# Recognizing a helical surface on an Stn1 protein

A leucine on one of the target's helices lies at the heart of this site, offering a nonpolar surface beside a proline, a methionine and a phenylalanine, with glutamates along the edge. The target is a CST complex subunit Stn1 N-terminal domain-containing protein from Peronosporaceae, and its partner is a 63-residue minibinder. All structures and binding changes described here come from computation, not from experiment.

Target sequence: MSAPKRGGSTAKAFAGQIYSALRYSSRSTPTISGVECSRLWVQGVVVATSEERKQCTVDDGTGVLRLELKVFLKNAPPGVDARPQLGDYIMAIGPMQKVKTDAAVSVRTLVAHQVVKLDAKLQREPMWFLEVIEYWTSVVNTPAT

Starting binder: MLPPFADYKNEPEEMTPEQREYYRQAFRRLLDAYEKNLGALEKFLPREQLERIIRFIGRVFGD

In silico complex, binder last:
């Protein structure tokens, strides 16, 4: 029994890293700096939402990333509208998968299992930039991962 | 690529001194890594984006 509940490590990443890693790949899961990123932690400002707000797009300053919120919302407390709104600064954690849009086109999308609206009173974006860079600097400087 | 539309200079609330010092030290480590091994950092972000991000962080944590 003492094993961690997580199925794998969660990688902090920018949208730009994710799409750069997937640019010439038929796979949905990005490999960044030799690490297969089965779970990604992203943060950004919500810049677009779908009609029912069950999908959204975040912008983190390096690019945009589409989120699918169905899994997160299914597990949200009853009676709470947990759907992100335009302008919210959020974090989201989950795998990249192909997901159909409202236009019925499949697009690589982060399927969020966790979403948290972060307090806008802190300097969230520069703090996040440093967190992601520190994460990958640690990975790069660690032999054999 | 444009930064998110949030205006960091309008933040009304300050970090704790401990948080601010933590991120100032993280920024100094980033600058040191940039000087010593830009090639390693460019493997995960294009140079233009990395430089834009460094300037942005410096406006908040650069003193």
């Amino acid at each position: 029994m003492s094993a961690p509940k997580r199925g794998g490590s969660t990688a902090k990443a920018f949208a730009g890293q994710i799409y750069s890693a997937l640019r010439y790949s038929s796979r949905s899961t990005p490999t960044i700096s030799g690490v297969e990123c089965s779970r990604l932690w992203v943060q950004g400002v919500v810049v677009a939402t779908s009609e029912e707000r069950k999908q959204c797009t975040v912008d983190d300053g390096t690019g945009v990333l589409r989120l699918e919120l169905k899994v997160f919302l299914k597990n949200a407390p009853p009676g709470v509208d947990a759907r992100p709104q335009l302008g919210d600064y959020i974090m989201a954690i989950g795998p990249m998968q192909k997901v159909k849009t409202d236009a019925a086109v499949s697009v690589r999308t982060l399927v969020a299992h966790q979403v948290v609206k972060l307090d806008a009173k802190l300097q969230r974006e520069p703090m996040w930039f440093l967190e992601v860079i520190e994460y990958w600097t640690s990975v790069v400087n660690t032999p054999a991962t | 690529m444009l930064p998110p539309f949030a205006d960091y200079k309008n933040e009304p609330e300050e970090m704790t001194p401990e948080q601010r010092e933590y991120y100032r030290q993280a920024f100094r480590r980033l600058l040191d890594a940039y000087e010593k091994n830009l090639g390693a950092l460019e493997k995960f972000l294009p140079r233009e984006q990395l430089e834009r991000i460094i300037r942005f962080i410096g406006r908040v944590f650069g003193d």

That leucine, target L130, meets the binder's first helix through Y23, A26 and F27, and its third through I57 and F61. Each step makes a replacement in the working design, the best so far, and only improvements are carried forward.

## Step 1: Y22R

Within the binder, the Y22R change decreases predicted affinity for the target. Tyrosine and arginine alike only graze target E131 from the first helix, and the new positive charge forms no salt bridge. The binder shifts, bringing its L45 against target T62, but the contacts do not explain the loss.

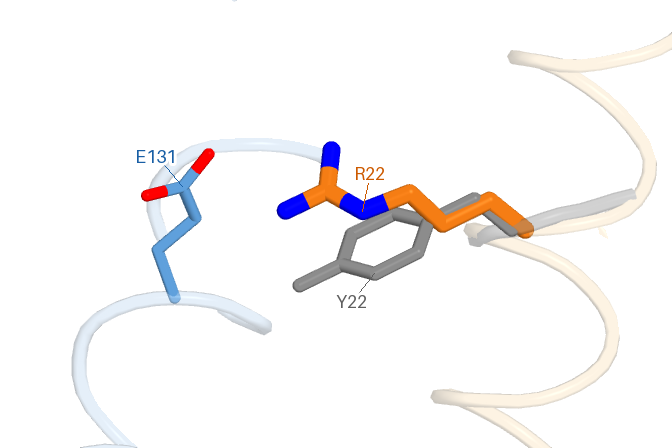
Y22R near target E131, with the old side chain gray, the new one orange and target residues blue. The close-ups each come from a single predicted structure, whose polar contacts are dashed; the description keeps to bonds found in a majority of the models.

## Step 2: L41R

Modelled binding strength for the L41R variant seems lower than for the working design. Leucine in the second helix brushes target T137, whereas arginine finds no lasting partner. Binder L45 gains target Q17, but binder I57 loses target P126, suggesting some disturbance of the central packing.

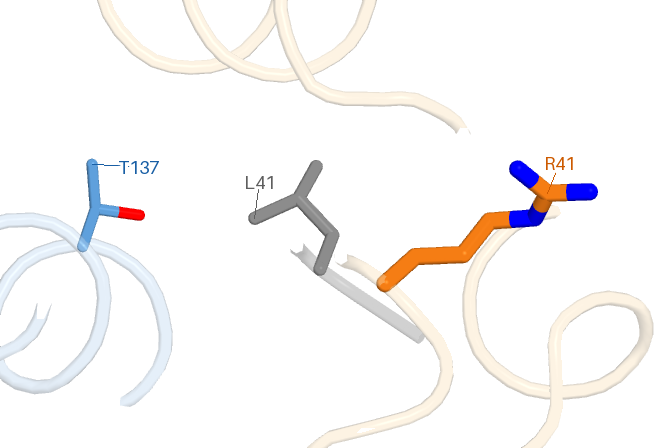
L41R beside target T137.

## Step 3: M15G

Benchmarked against the working design, the M15G variant ranks lower for predicted binding. This loop methionine rests on target Q123 and M127; with glycine, the binder cannot be placed reliably. Removing the side chain probably sacrifices that packing and loosens the loop.

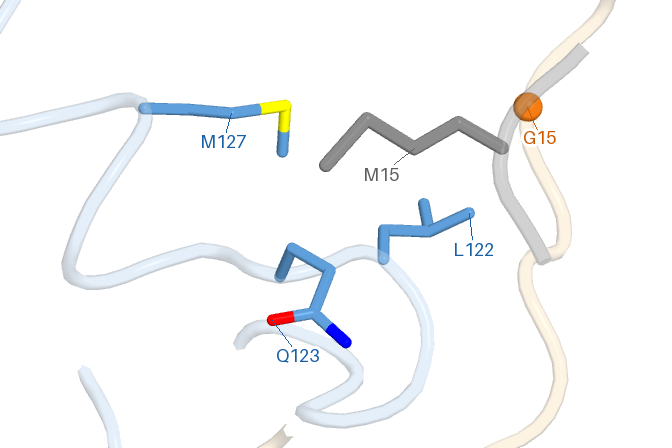
M15G with target L122, Q123 and M127.

## Step 4: Y23W

The Y23W replacement greatly decreases the binder's computed affinity. From the first helix, tyrosine lies against target M127, L130 and E131, and hydrogen-bonds to that glutamate. The variant has no dependable pose, perhaps because tryptophan is bulkier and lacks the hydroxyl.

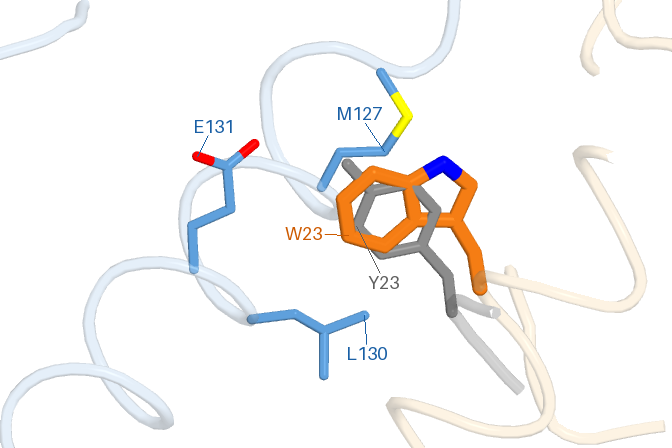
Y23W with target M127, L130 and E131.

## Step 5: Y8V

Predicted binding for Y8V seems level with the working design. The loop tyrosine has no persistent contact at this stage, while valine, in a shifted pose, meets target K117 and D119. The new contacts bring no evident benefit, so tyrosine stays.

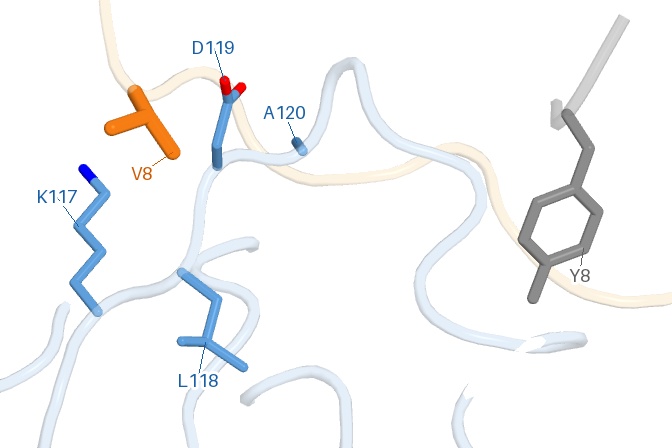
Y8V near target K117, L118, D119 and A120, with the old binder laid onto the new pose.

## Step 6: L30W

Against the working design, L30W ranks about equally for modelled binding. Leucine in the first helix touches target I133, and tryptophan extends to E134 and T137 as well. The binder moves and gains packing elsewhere, but loses the salt bridge from its R29 to target E134 and some contact with target P126 and L130. Gains and losses plausibly cancel.

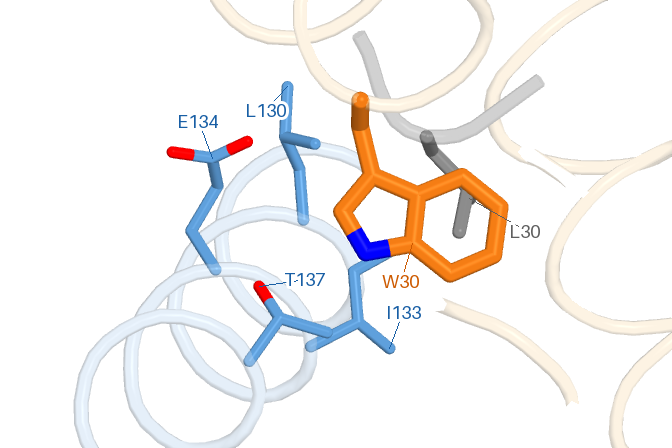
L30W with target L130, I133, E134 and T137.

## Step 7: I57K

Within the binder, I57K sharply decreases predicted affinity. Isoleucine in the third helix sits on target P126, F129 and L130, and the lysine variant yields no trustworthy arrangement. The likely cause is the cost of stripping water from a charged group on a nonpolar patch.

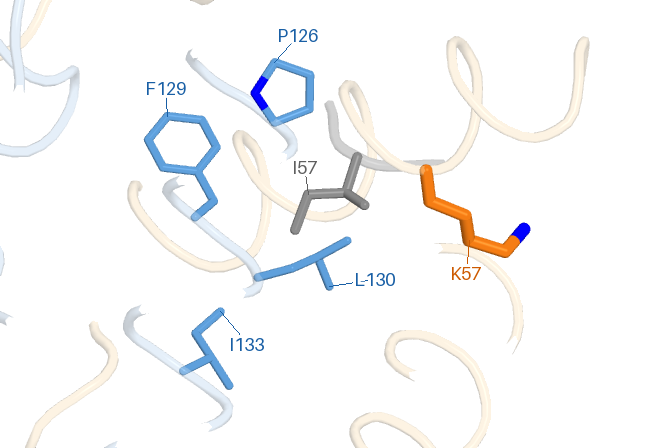
I57K near target P126, F129, L130 and I133, with the variant laid onto the earlier design's pose.

## Step 8: Y23L

Computed binding strength for Y23L seems far lower than for the working design. Leucine cannot reproduce tyrosine's hydrogen bond to target E131 or its flat surface against M127 and L130, and the binder's placement becomes uncertain. Taken with Y23W, this suggests that neither hydrophobicity nor aromaticity alone suffices here.

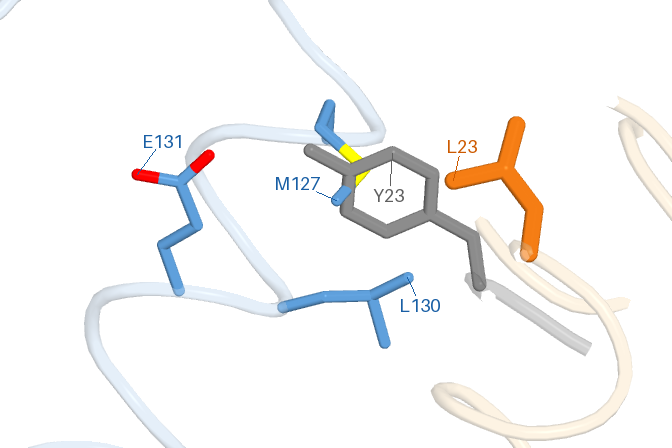
Y23L with target M127, L130 and E131.

## Step 9: V60M

Compared with the working design, V60M ranks lower for predicted binding. Both side chains reach from the third helix to target Q123 and P126, although the pose changes. The flexible methionine may cost more to hold still while finding no new partner.

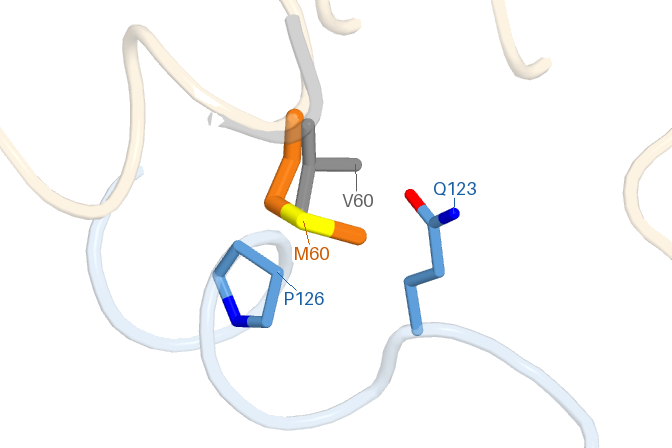
V60M beside target Q123 and P126.

## Step 10: Q19M

The Q19M change increases the binder's predicted affinity. Glutamine in the first helix only skims target M127, whereas methionine settles against target L122 as the binder repositions. Pairing two nonpolar side chains plausibly extends the interface onto this target loop. Q19M enters the working design.

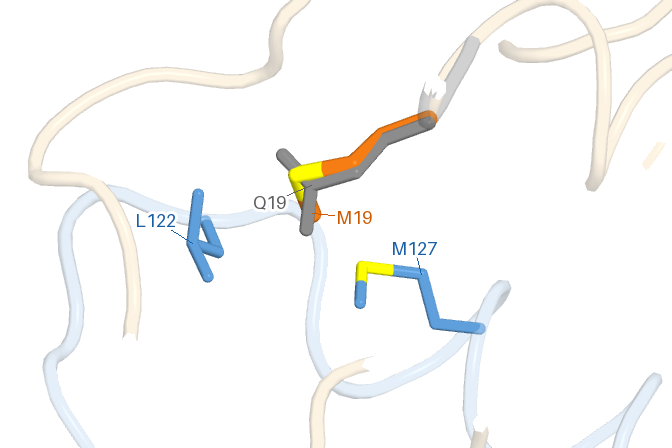
Q19M with target L122 and M127.

## Step 11: M1D

Modelled binding for M1D seems level with the working design, which now carries M19. A glancing contact with target W41 gives way to an equally faint one with target S9. The binder's first residue appears to contribute little either way.

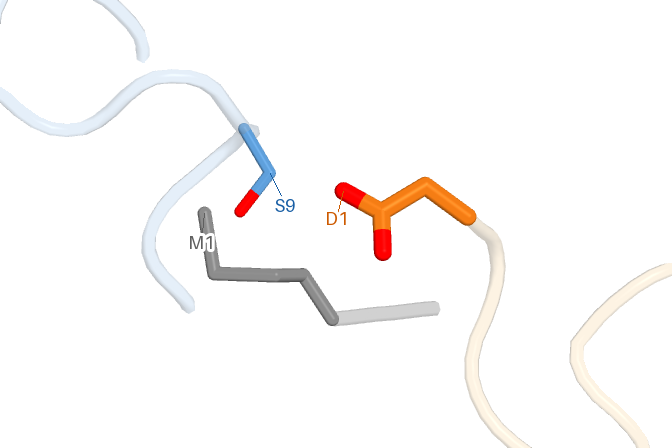
M1D near target S9, with the old binder laid onto the new pose.

## Step 12: L45Y

Benchmarked against the working design, L45Y ranks lower for computed binding. The loop leucine contacts target F14 and T62; tyrosine keeps F14 but trades T62 for Q17 and I133. Neighbouring binder F44 leaves target Q17 for I32 and S33, so the two rings may compete for room.

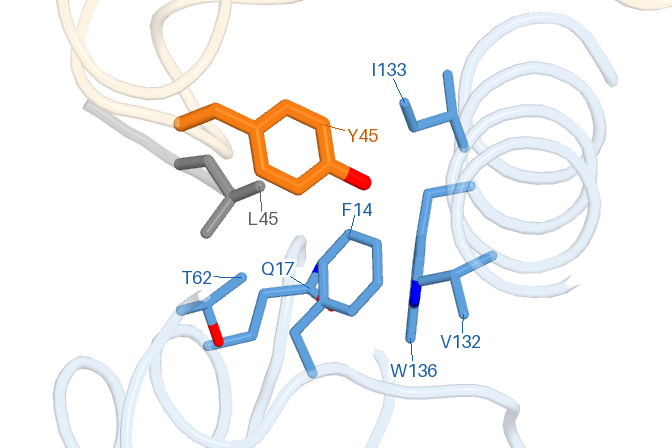
L45Y with target F14, Q17, T62, V132, I133 and W136.

## Step 13: F56L

Within the binder, F56L leaves predicted affinity essentially unaltered. Phenylalanine in the third helix spans target E125, P126 and F129, while leucine retains only F129. Compensation may come from binder E11 meeting target L122 and binder R52 hydrogen-bonding to the backbone of target G61.

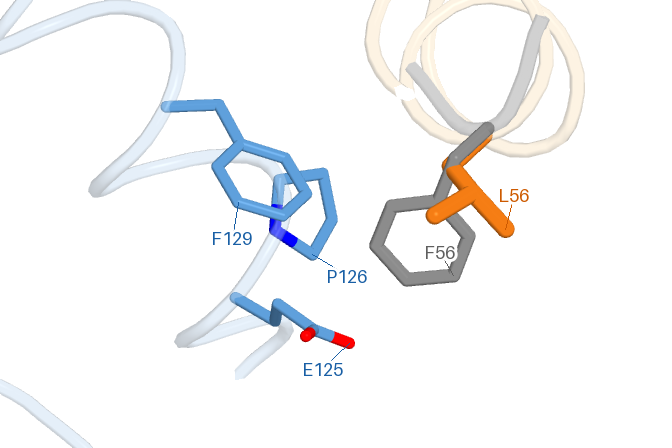
F56L with target E125, P126 and F129.

## Step 14: E14L

Expected binding strength for E14L is about that of the working design. The loop glutamate hardly reaches target L122, whereas leucine leans on target K121. In the shifted pose, binder N37 gains a hydrogen bond to target T137, but binder E11 loses its salt bridge to target R124. These and other exchanges appear to balance.

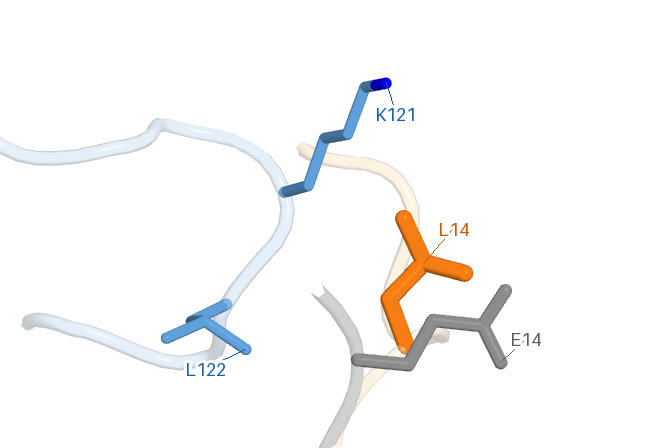
E14L beside target K121 and L122.

## Step 15: F44K

Set against the working design, F44K ranks about equally for predicted binding. Phenylalanine in the second helix lies on target Q17 and W136; lysine keeps Q17 and turns to S20 and A21. Its charge may remain in water, while new contacts, such as binder L41 with target F14, may offset the missing ring. Phenylalanine stays.

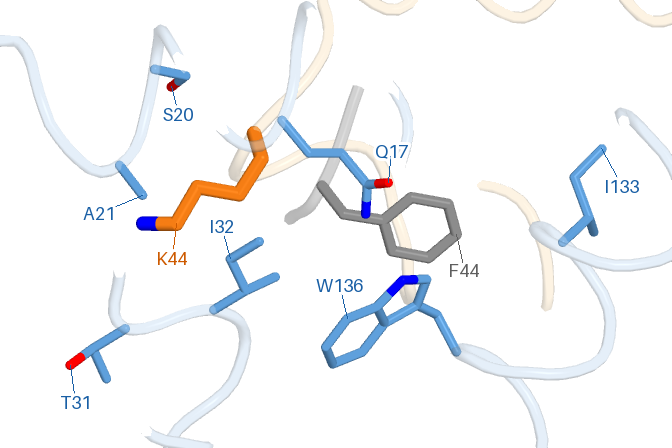
F44K with target Q17, S20, A21, T31, I32, I133 and W136.

## Step 16: V60E

The V60E replacement increases the binder's modelled affinity. Glutamate touches target Q123 and P126, just as valine and the lower-ranked methionine do, so these contacts do not explain the gain. Its charge might suit nearby target K121 and R124, though it forms no salt bridge. Elsewhere, binder E11 gains target L122 and binder M15 loses target Q123. V60E is carried forward.

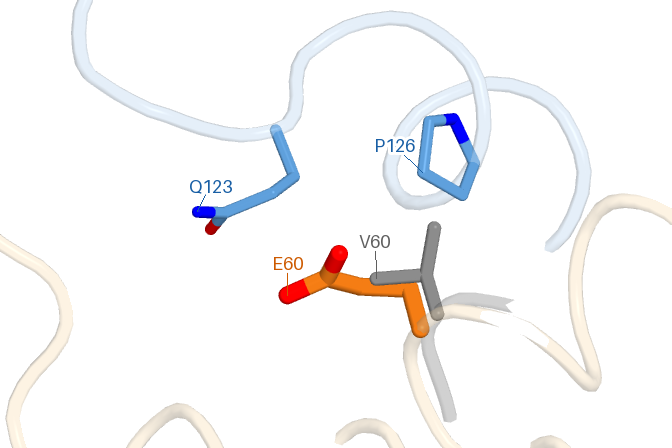
V60E beside target Q123 and P126.

## Step 17: F44I

Predicted binding strength for F44I seems far higher than for the working design. Isoleucine preserves phenylalanine's current contacts with target Q17, I133 and W136, and adds F14. A compact, branched side chain probably fits this largely nonpolar patch better than either the ring or lysine. F44I is kept.

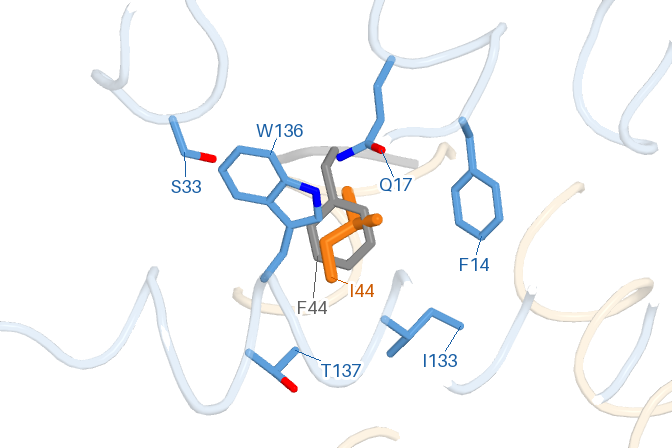
F44I with target F14, Q17, S33, I133, W136 and T137.

## The design with Q19M/F44I/V60E

The best design overall carries Q19M/F44I/V60E and ranks far above the start for predicted binding, with a confidently modelled interface.

Final binder: MLPPFADYKNEPEEMTPEMREYYRQAFRRLLDAYEKNLGALEKILPREQLERIIRFIGREFGD

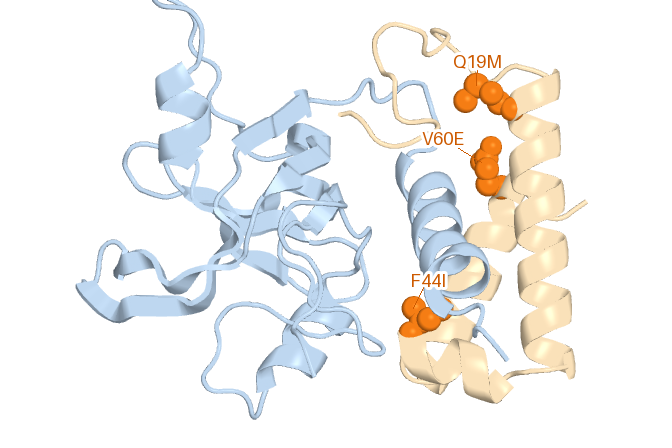
The whole final complex, with the target pale blue, the binder pale orange and the Q19M/F44I/V60E side chains as orange spheres.

## What this target wants from a binder

The predictions favor nonpolar cover for target P126, M127, F129 and L130, supplied by binder residues including M15, Y23, F27, I57 and F61. Position 23 prefers tyrosine, which both packs and hydrogen-bonds to target E131, and position 57 strongly prefers isoleucine to lysine. At the margins, binder R29 and E11 form salt bridges with target E134 and R124, respectively.

Around this core, the predictions favor binder methionine at 19 against target L122, isoleucine at 44 and leucine at 45 against target F14, and glutamate at 60 beside target Q123. Binder positions 1, 8, 14, 30 and 56 tolerate the replacements tried without benefiting. The models weigh most heavily against lysine at 57 and tryptophan or leucine at 23, and also disfavor glycine at 15, arginine at 22 or 41, tyrosine at 45 and methionine at 60.